Side-chain substitutions in an antibody Fv designed against TusB

The target is the sulfurtransferase complex subunit TusB from Methanobacterium.

Target sequence: MNIAFLVTKTPQEVSFKNFVQILKLYSDEHQIHLYLIGNGVYASVPGHDYTSLIAQDGTNLRISAFSGDLKARSISSSRMISSVEIFDNYDELVVDLMEKTDQVFSF

Starting Fv: VH: EVQLVESGGGLVQPDGSLRLSCAVSGYTFSKYDRMNWIRQTPGKGLEWVASVNSSGYAQYNPSVKGRITISRDGSKNTFYLQMNSLRAEDTAVYYCAKRKSRFSDPILDVWGQGTLVTVSS VL: DIQLTQSPSSLSASVGDRVTITCRASKSISSKKYNYLNWYQQKPGRAPKLLIYAASTLQSGVPSRFSGSGSGTHFTLTISSLQPEDFATYYCQQNYNYPLTFGQGTKVEIK

A model of the two together, with the target as the first chain:
């Protein structure tokens, strides 16, 4: 299956830990697209407890951060983990969820 | 009609620098658009190099990261590829290419004619 | 990175022949709704031109003799009756994940 995870919380929040636990249940058998939006874009910056998870060039894990939310938080491209892709508008996210995604989890 | 025109290619020495330009006509890039650079060599064929949106958020192929910077003039329909520390393997024809729709996957529907970069000893 | 391997690397054919080119991905580039595989044609000294996107959707202005099919890891481009203007190199490209990657190309030559 193609599964999307929408993450709106920072790595320091308890719900992020819960998200990581659920992600690990699905990651071995499915194609996972992790969307970092809102405060979730802070996961794209190294130095948190889950940096190595985000930094993995995982064969089944694709990670994207919304450039609008990055800009609003003054997170420049040079500060980001290199494996994190960028998407430019919420319409791209909506199209991906409607056309490419079998199941969505939101945190 | 949308047209992309690359310029700035030429002969350069190893470890040198070069800036390529991609001028867009017949279409005005909005905040939702993204420009791509693709290069072509006999050894590696077609290789995606980088992309950038109108706010300067760029994505790079790992093979070029740290040596190449992509940018846009915010007041103009022009995109730039700054290449530093050039090597023989960077010798290629460089194309800029537009994705088909700002709301769809990167399907590259309009390409420029290319500009040749030669890195010679 | 997703590798794309095309077969054959080159072929010789006559005008009127049916030509089939294959593209194999190192992992699935499909979802339930979408095949993330595009085909381009390139003539010498020219930029690539989009022929087919989403594995089977013909780009506007492309002749109906071109068709695409496949899913998962296996895709084909077919030219039903080869014309003189079809002698070119053909590339597959995946847009499932970054980096975007291309097949090595298939050169179609006059016999």
């Amino acid at each position: 299956m193609n599964i999307a995870f929408l993450v709106t919380k920072t790595p320091q929040e308890v719900s992020f830990k819960n998200f990581v636990q659920i992600l690990k249940l699905y990651s071995d058998e499915h194609q996972i697209h992790l969307y970092l939006i809102g405060n979730g874009v802070y996961a794209s910056v190294p130095g948190h407890d889950y940096t190595s998870l985000i930094a993995q060039d995982g064969t089944n894990l694709r990670i994207s951060a919304f450039s609008g939310d990055l800009k609003a938080r003054s997170i420049s491209s040079s500060r980001m983990i290199s494996s994190v892709e960028i998407f430019d508008n919420y319409d791209e996210l909506v199209v991906d969820l409607m056309e490419k995604t079998d199941q969505v989890f939101s945190f | 009609e949308v047209q992309l025109v690359e310029s700035g290619g030429g002969l350069v020495q190893p470890d040198g620098s070069l800036r390529l330009s991609c001028a867009v006509s017949g279409y005005t890039f909005s905040k939702y658009d993204r420009m791509n650079w693709i290069r072509q060599t006999p050894g590696k064929g077609l290789e995606w190099v980088a992309s950038v949106n109108s706010s300067g958020y760029a994505q790079y192929n790992p093979s070029v990261k740290g040596r190449i910077t992509i940018s846009r003039d915010g007041s103009k329909n022009t995109f730039y590829l700054q290449m530093n520390s050039l090597r023989a393997e960077d010798t290629a024809v460089y194309y800029c290419a537009k994705r088909k729709s700002r709301f769809s996957d990167p399907i590259l529907d309009v390409w420029g004619q290319g500009t040749l970069v030669t890195v010679s000893s | 990175d997703i590798q794309l391997t095309q077969s054959p690397s080159s072929l010789s054919a006559s005008v009127g022949d049916r030509v089939t080119i294959t593209c194999r991905a190192s992992k699935s580039i499909s979802s339930k709704k979408y095949n993330y595989l595009n085909w381009y044609q390139q003539k010498p000294g020219r930029a690539p031109k989009l022929l087919i996107y989403a594995a089977s959707t013909l780009q506007s202005g492309v002749p109906s003799r071109f068709s695409g099919s496949g899913s998962g890891t296996h895709f084909t481009l077919t030219i039903s009756s080869l014309q003189p203007e079809d002698f070119a190199t053909y590339y597959c490209q995946q847009n499932y994940n970054y980096p975007l990657t291309f097949g090595q190309g298939t050169k179609v030559e006059i016999k």

Every statement about binding here derives from a prediction, with structures and outcomes alike computed rather than measured.

The first round changes L:Lys33 to Arg and L:Tyr98 to Asp (H: and L: mark the binder's sequentially numbered heavy and light chains; target residues have no prefix). The lysine hydrogen-bonds to the Met98 backbone and rests against Glu99, while the tyrosine lies against Glu85 and bonds to it through its own backbone. The variant ranks lower than the starting design, which remains the current lead. No reliable placement on the target emerges, so contacts cannot explain the loss.

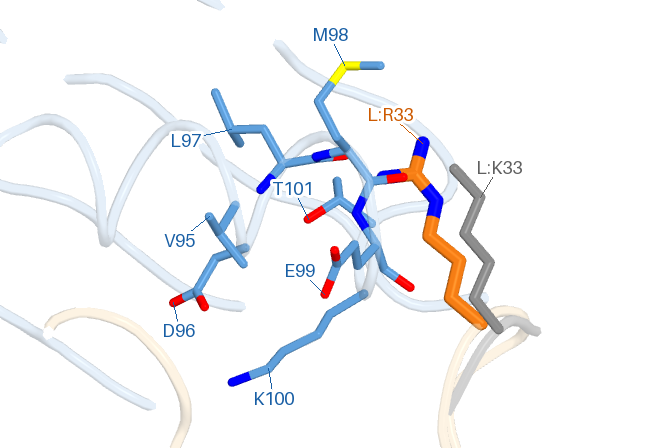
L:Lys33 to Arg is overlaid on the earlier pose near Met98, Glu99 and Lys100, with the old side chain gray, the new one orange and target residues blue. In every panel, a dashed line is a polar contact in that particular model; the discussion ignores those that don't recur across predictions.

Round two takes H:Tyr32, which contacts Asn89, to Arg, and L:Ser31, which contacts Lys100, to Asp. The calculation disfavors the pair. An aspartate beside Lys100 might be expected to form a salt bridge, but the modelled complex is too uncertain to show one.

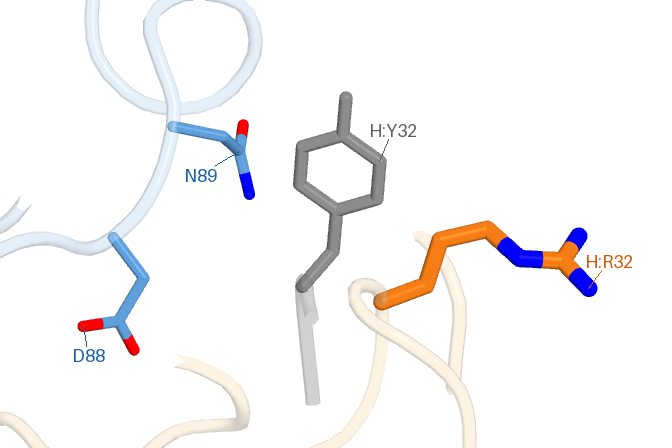
H:Tyr32 to Arg is overlaid on the earlier pose beside Asp88 and Asn89.

The third round changes L:Ser31 to Glu and L:Tyr98 to Arg, replacing residues that lie against Lys100 and Glu85, respectively. This design comes out behind in the prediction and has no dependable pose. Both new charges are opposite to those of their target neighbors, which suggests that matching charges by proximity is not enough.

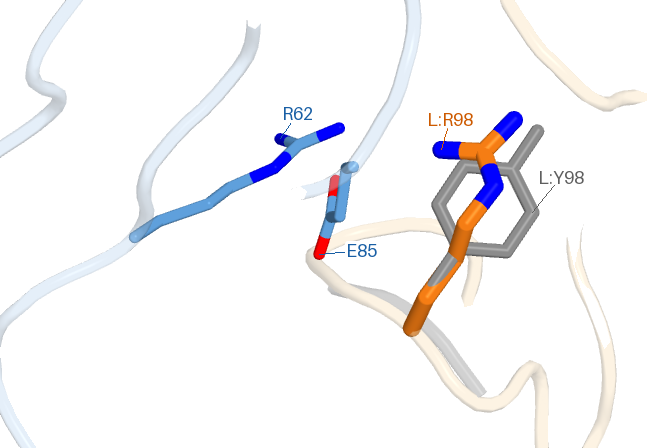
L:Tyr98 to Arg is superimposed on the earlier pose near Arg62 and Glu85.

In round four, H:Lys31, which has no steady target contact, becomes Asn, and L:Tyr96, whose backbone hydrogen-bonds to Arg62, becomes Trp. The result is superior by the score and becomes the current lead. H:Asn31 only grazes Asp88, whereas L:Trp96 lies against Lys100 and makes a backbone hydrogen bond to it; H:Asp105 loses its salt bridge to that lysine. The broader indole may offer more packing surface, although neither substitution is tested alone.

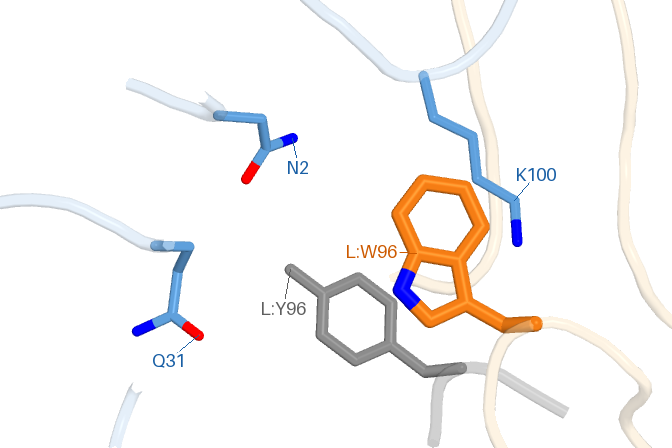
L:Tyr96 to Trp is shown with Asn2, Gln31 and Lys100.

Round five pairs H:Gly56 to Ser with L:Tyr98 to Ile. In the current lead, the glycine backbone hydrogen-bonds to Ser77 and the tyrosine just brushes Arg62 and Glu85. The variant ranks lower. L:Ile98 packs against Glu85, but H:Ser56 keeps only a glancing contact with Ser77, so the lost hydrogen bond may outweigh any added packing.

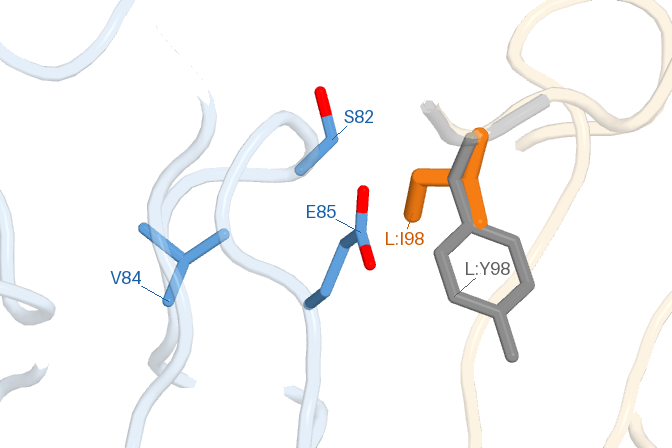
L:Tyr98 to Ile appears near Ser82, Val84 and Glu85, with the old binder laid onto the new pose.

The sixth round puts Trp in place of both H:Arg99, which forms salt bridges with Asp88 and Glu92, and H:Phe103, which leans on Asp91. The design is inferior by the score. H:Trp103 reaches Val95 as well as Asp91, but H:Trp99 finds no steady partner. The pose shifts, gaining some contacts and losing others, including the hydrogen bond from H:Asn53 to Ser67. Extra nonpolar surface probably cannot replace charge pairing on this acidic patch.

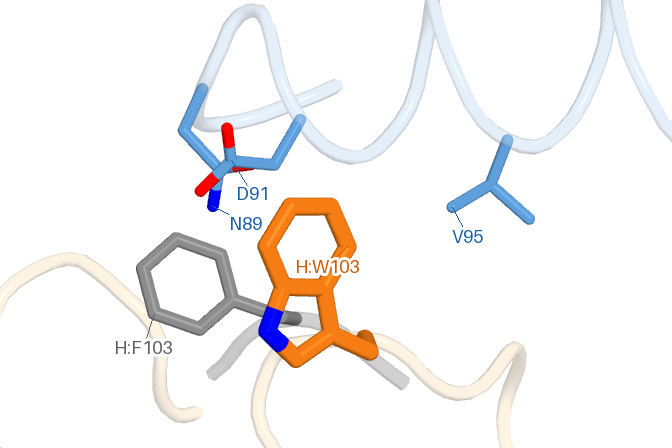
H:Phe103 to Trp is shown with Asn89, Asp91 and Val95.

Round seven changes L:Tyr36 to Thr and L:Asn95 to Lys. The tyrosine packs against Lys100, which the asparagine scarcely reaches. The pair comes out far behind in the prediction, with no trustworthy pose. Removing a ring from beside Lys100 while bringing a like charge near it is a plausible cause.

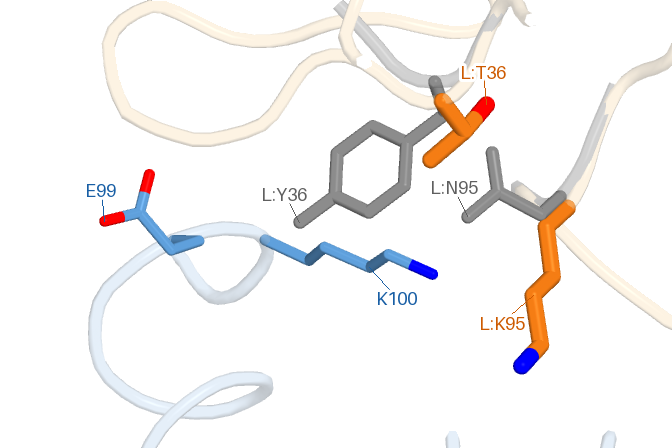
L:Tyr36 to Thr and L:Asn95 to Lys are overlaid on the earlier pose beside Glu99 and Lys100.

In round eight, H:Arg34, a salt-bridge partner of Asp88, becomes Pro, and L:Lys27, which has no stable contact, becomes Arg. The calculation strongly disfavors this variant and cannot place it with confidence. Proline is the likelier culprit, since it removes the charge and may distort the local backbone.

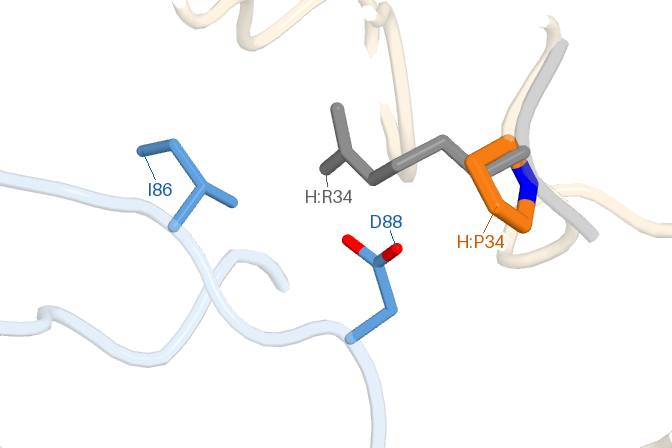
H:Arg34 to Pro is superimposed on the earlier pose near Ile86 and Asp88.

The ninth round combines H:Tyr57 to Ile with H:Phe103 to Met. The tyrosine nestles among Ser67, Leu70, Lys71, Ser76 and Ile86 and hydrogen-bonds to the backbones of Lys71 and Ile75; the phenylalanine touches Asp91. The design ranks far lower, and its contacts are uncertain. Isoleucine has neither a flat ring nor a hydroxyl, so it probably suits this partly polar pocket poorly.

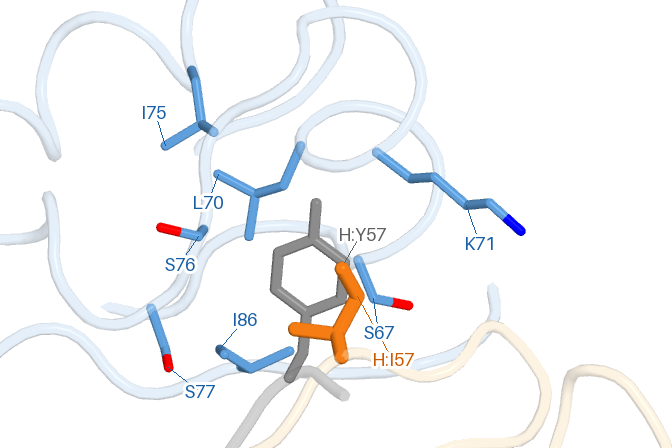
H:Tyr57 to Ile is shown among Ser67, Leu70, Lys71, Ile75 and Ile86.

Round ten changes H:Asn53 to Arg and H:Tyr57 to Lys. The asparagine hydrogen-bonds to Ser67 and Asp88, next to the tyrosine's pocket. By the score, the variant is greatly inferior, and no reliable complex emerges. Despite the nearby Asp88, long cationic side chains may be unable to reproduce the fit of a short amide and a rigid ring.

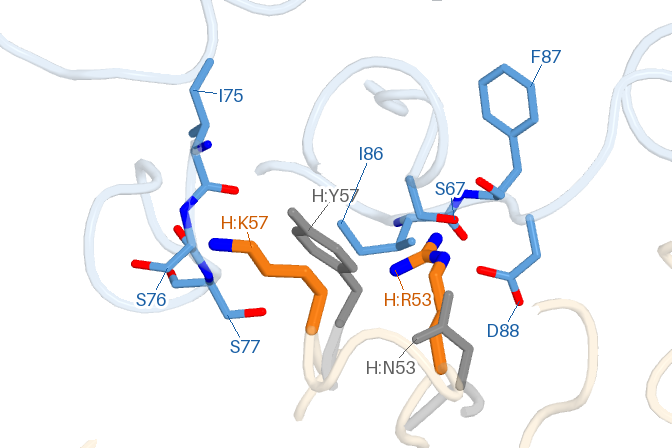
H:Tyr57 to Lys and H:Asn53 to Arg are overlaid on the earlier pose near Ser67, Ile75, Ile86 and Asp88.

Round eleven replaces the same residues, with the same contacts, taking H:Asn53 to Tyr and H:Tyr57 to Trp. This pair falls far behind in the prediction and lacks a credible pose. Aromatic character alone appears insufficient: both replacements may crowd the site, and tryptophan lacks the hydroxyl.

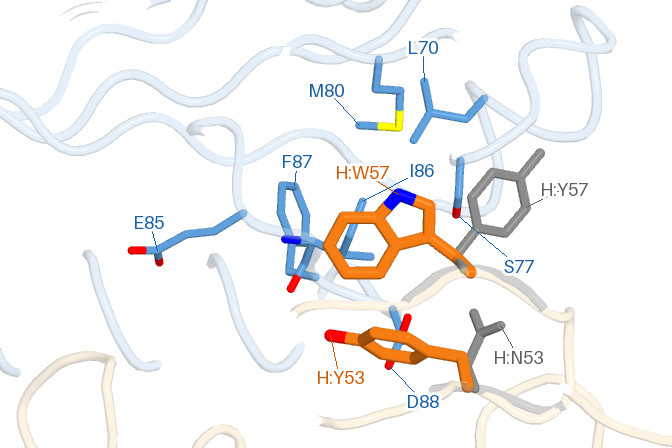
H:Tyr57 to Trp and H:Asn53 to Tyr are overlaid on the earlier pose near Leu70, Ser77, Ile86 and Asp88.

In the twelfth round, L:Lys33, resting on Glu99, becomes Tyr, and L:Tyr36, resting on Lys100, becomes Gln. The calculation heavily disfavors the design and leaves its placement unresolved. As in round seven, losing the L:Tyr36 ring may matter, though so may losing the positive charge beside Glu99.

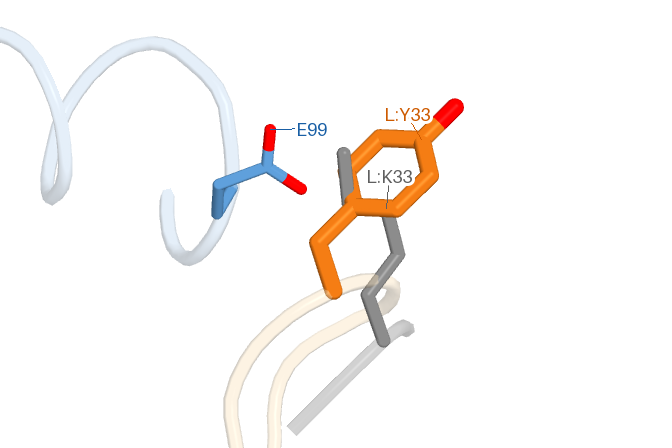
L:Lys33 to Tyr is shown beside Glu99.

Round thirteen changes H:Gly56 to Thr and H:Tyr57 to Ile, altering the residue bonded to Ser77 and its neighbor in the pocket by Leu70. The variant ranks much lower, without a dependable pose. The loss of the tyrosine could account for this, and a branched threonine may also restrict a loop shape that glycine permits.

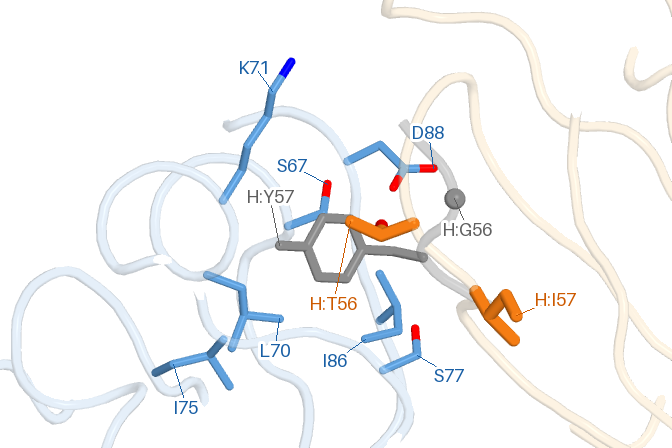
H:Tyr57 to Ile and H:Gly56 to Thr are superimposed on the earlier pose near Leu70, Lys71, Ile75 and Ser77.

Round fourteen takes L:Lys27 to Tyr and L:Asn97 to Arg. The lysine has no steady partner, while the asparagine touches and hydrogen-bonds to Arg62. The design comes out ahead in the prediction and is now the current lead. L:Arg97 lies against Arg62 and hydrogen-bonds to the backbones of Gly58 and Thr59, and L:Tyr27 grazes Thr59. Among other changes, H:Ser104 gains a hydrogen bond to Asp96 and L:Trp96 leaves Lys100. Arginine's reach toward backbone carbonyls may contribute, but its effect is not isolated.

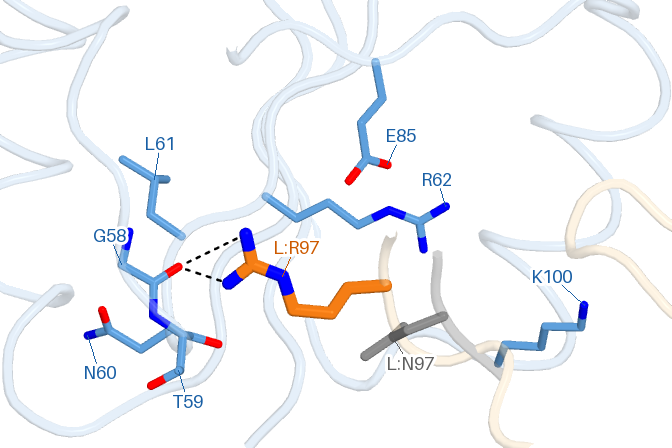
L:Asn97 to Arg is shown with Gly58, Thr59, Leu61 and Arg62.

The fifteenth round changes H:Ser104 to Asp and H:Asp105 to Tyr. The serine contacts Glu92 and bonds to Asp96; the aspartate, though close to the like-charged Asp96, now forms salt bridges with Arg62 and Lys100. The result is far inferior by the score and cannot be placed reliably. Moving the negative charge by one position probably trades attraction to two basic residues for repulsion from two acidic ones.

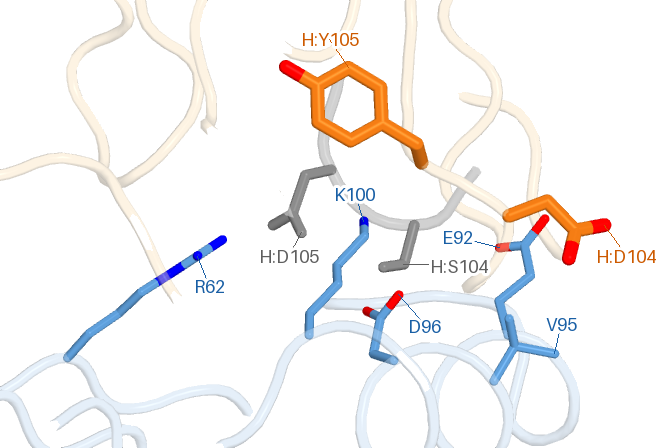
H:Ser104 to Asp and H:Asp105 to Tyr are overlaid on the earlier pose near Arg62, Glu92, Asp96 and Lys100.

In round sixteen, H:Ser55, hydrogen-bonded to Lys71, becomes Glu, and L:Tyr98, which meets Glu85 through packing and a backbone hydrogen bond, becomes Leu. The calculation favors this design, making it the current lead. H:Glu55 lies against Lys71 and forms a salt bridge with it, and L:Leu98 preserves both Glu85 interactions, although L:Arg97 no longer packs against Thr59. The new charge pair is a plausible source of the gain, but leucine may share in it.

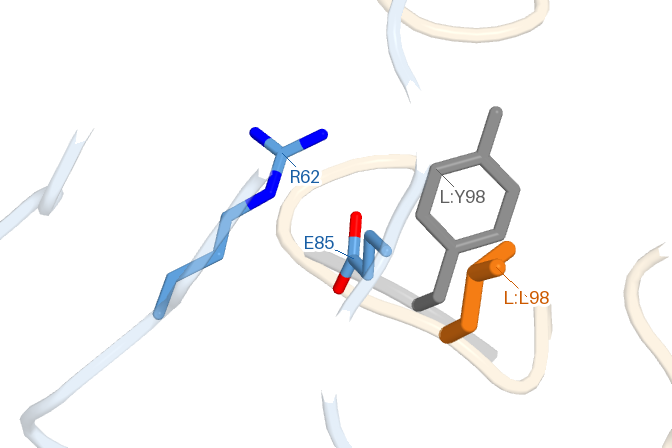
L:Tyr98 to Leu is shown with Arg62 and Glu85.

Round seventeen changes L:Tyr27 to Asp and L:Arg97 to Pro. In the current lead, the tyrosine lies against Gln31, Thr59 and Asn60, while the arginine touches Arg62 and bonds to the backbones of Gly58, Thr59 and Leu61. The variant ranks far lower. L:Asp27 merely brushes Thr59 and L:Pro97 hardly reaches Glu85. New packing between L:Trp96 and Arg62 apparently cannot offset the lost hold on this target loop.

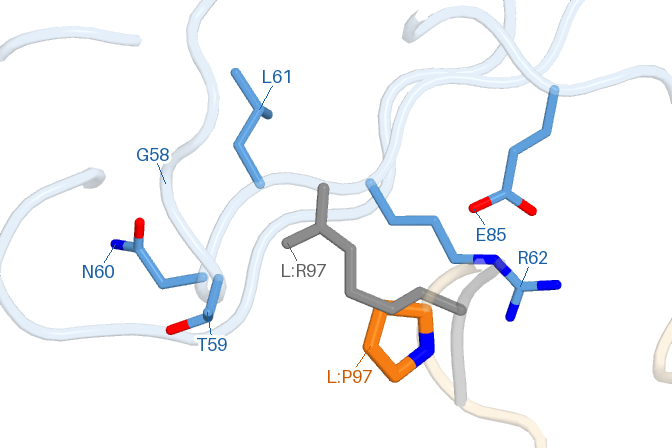
L:Arg97 to Pro is shown with Gly58, Thr59, Leu61, Arg62 and Glu85.

The best design overall is that of round sixteen, which carries H:Lys31 to Asn, H:Ser55 to Glu, L:Lys27 to Tyr, L:Tyr96 to Trp, L:Asn97 to Arg and L:Tyr98 to Leu. It ranks far higher than the starting design, and its interface is predicted with moderate confidence.

Final Fv: VH: EVQLVESGGGLVQPDGSLRLSCAVSGYTFSNYDRMNWIRQTPGKGLEWVASVNSEGYAQYNPSVKGRITISRDGSKNTFYLQMNSLRAEDTAVYYCAKRKSRFSDPILDVWGQGTLVTVSS VL: DIQLTQSPSSLSASVGDRVTITCRASYSISSKKYNYLNWYQQKPGRAPKLLIYAASTLQSGVPSRFSGSGSGTHFTLTISSLQPEDFATYYCQQNWRLPLTFGQGTKVEIK

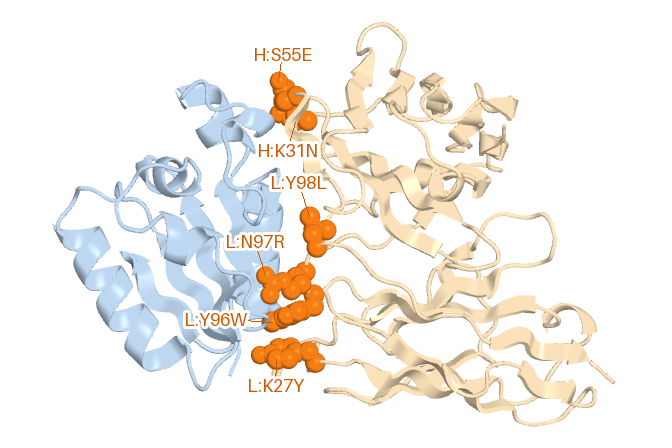
The whole final complex is shown with the target pale blue, the binder pale orange and side chains that differ from the start as orange spheres.

Because every round pairs two substitutions, preferences at single positions remain inferences. On the heavy chain, the predictions favor H:Tyr57, with its ring and hydroxyl in the pocket by Leu70 and Ile86, supported by a short amide at H:Asn53 and by H:Gly56. They also favor well-placed complementary charges: H:Arg34 and H:Arg99 facing the Asp88 and Glu92 patch, H:Glu55 facing Lys71, and H:Asp105 between Arg62 and Lys100, with a small neutral H:Ser104 beside Asp96.

On the light chain, the predictions favor a long hydrogen-bond donor, L:Arg97, against the backbone from Gly58 to Leu61, aromatic packing from L:Tyr27 and L:Trp96 near Gln31, and L:Tyr36 and L:Lys33 around Glu99 and Lys100. Beside Glu85, L:Leu98 keeps the backbone hydrogen bond without needing a ring. They disfavor designs that replace H:Tyr57 or L:Tyr36, trade salt bridges for aromatic bulk, put proline at contact positions, or introduce charge in place of L:Ser31, L:Tyr98 or H:Ser104.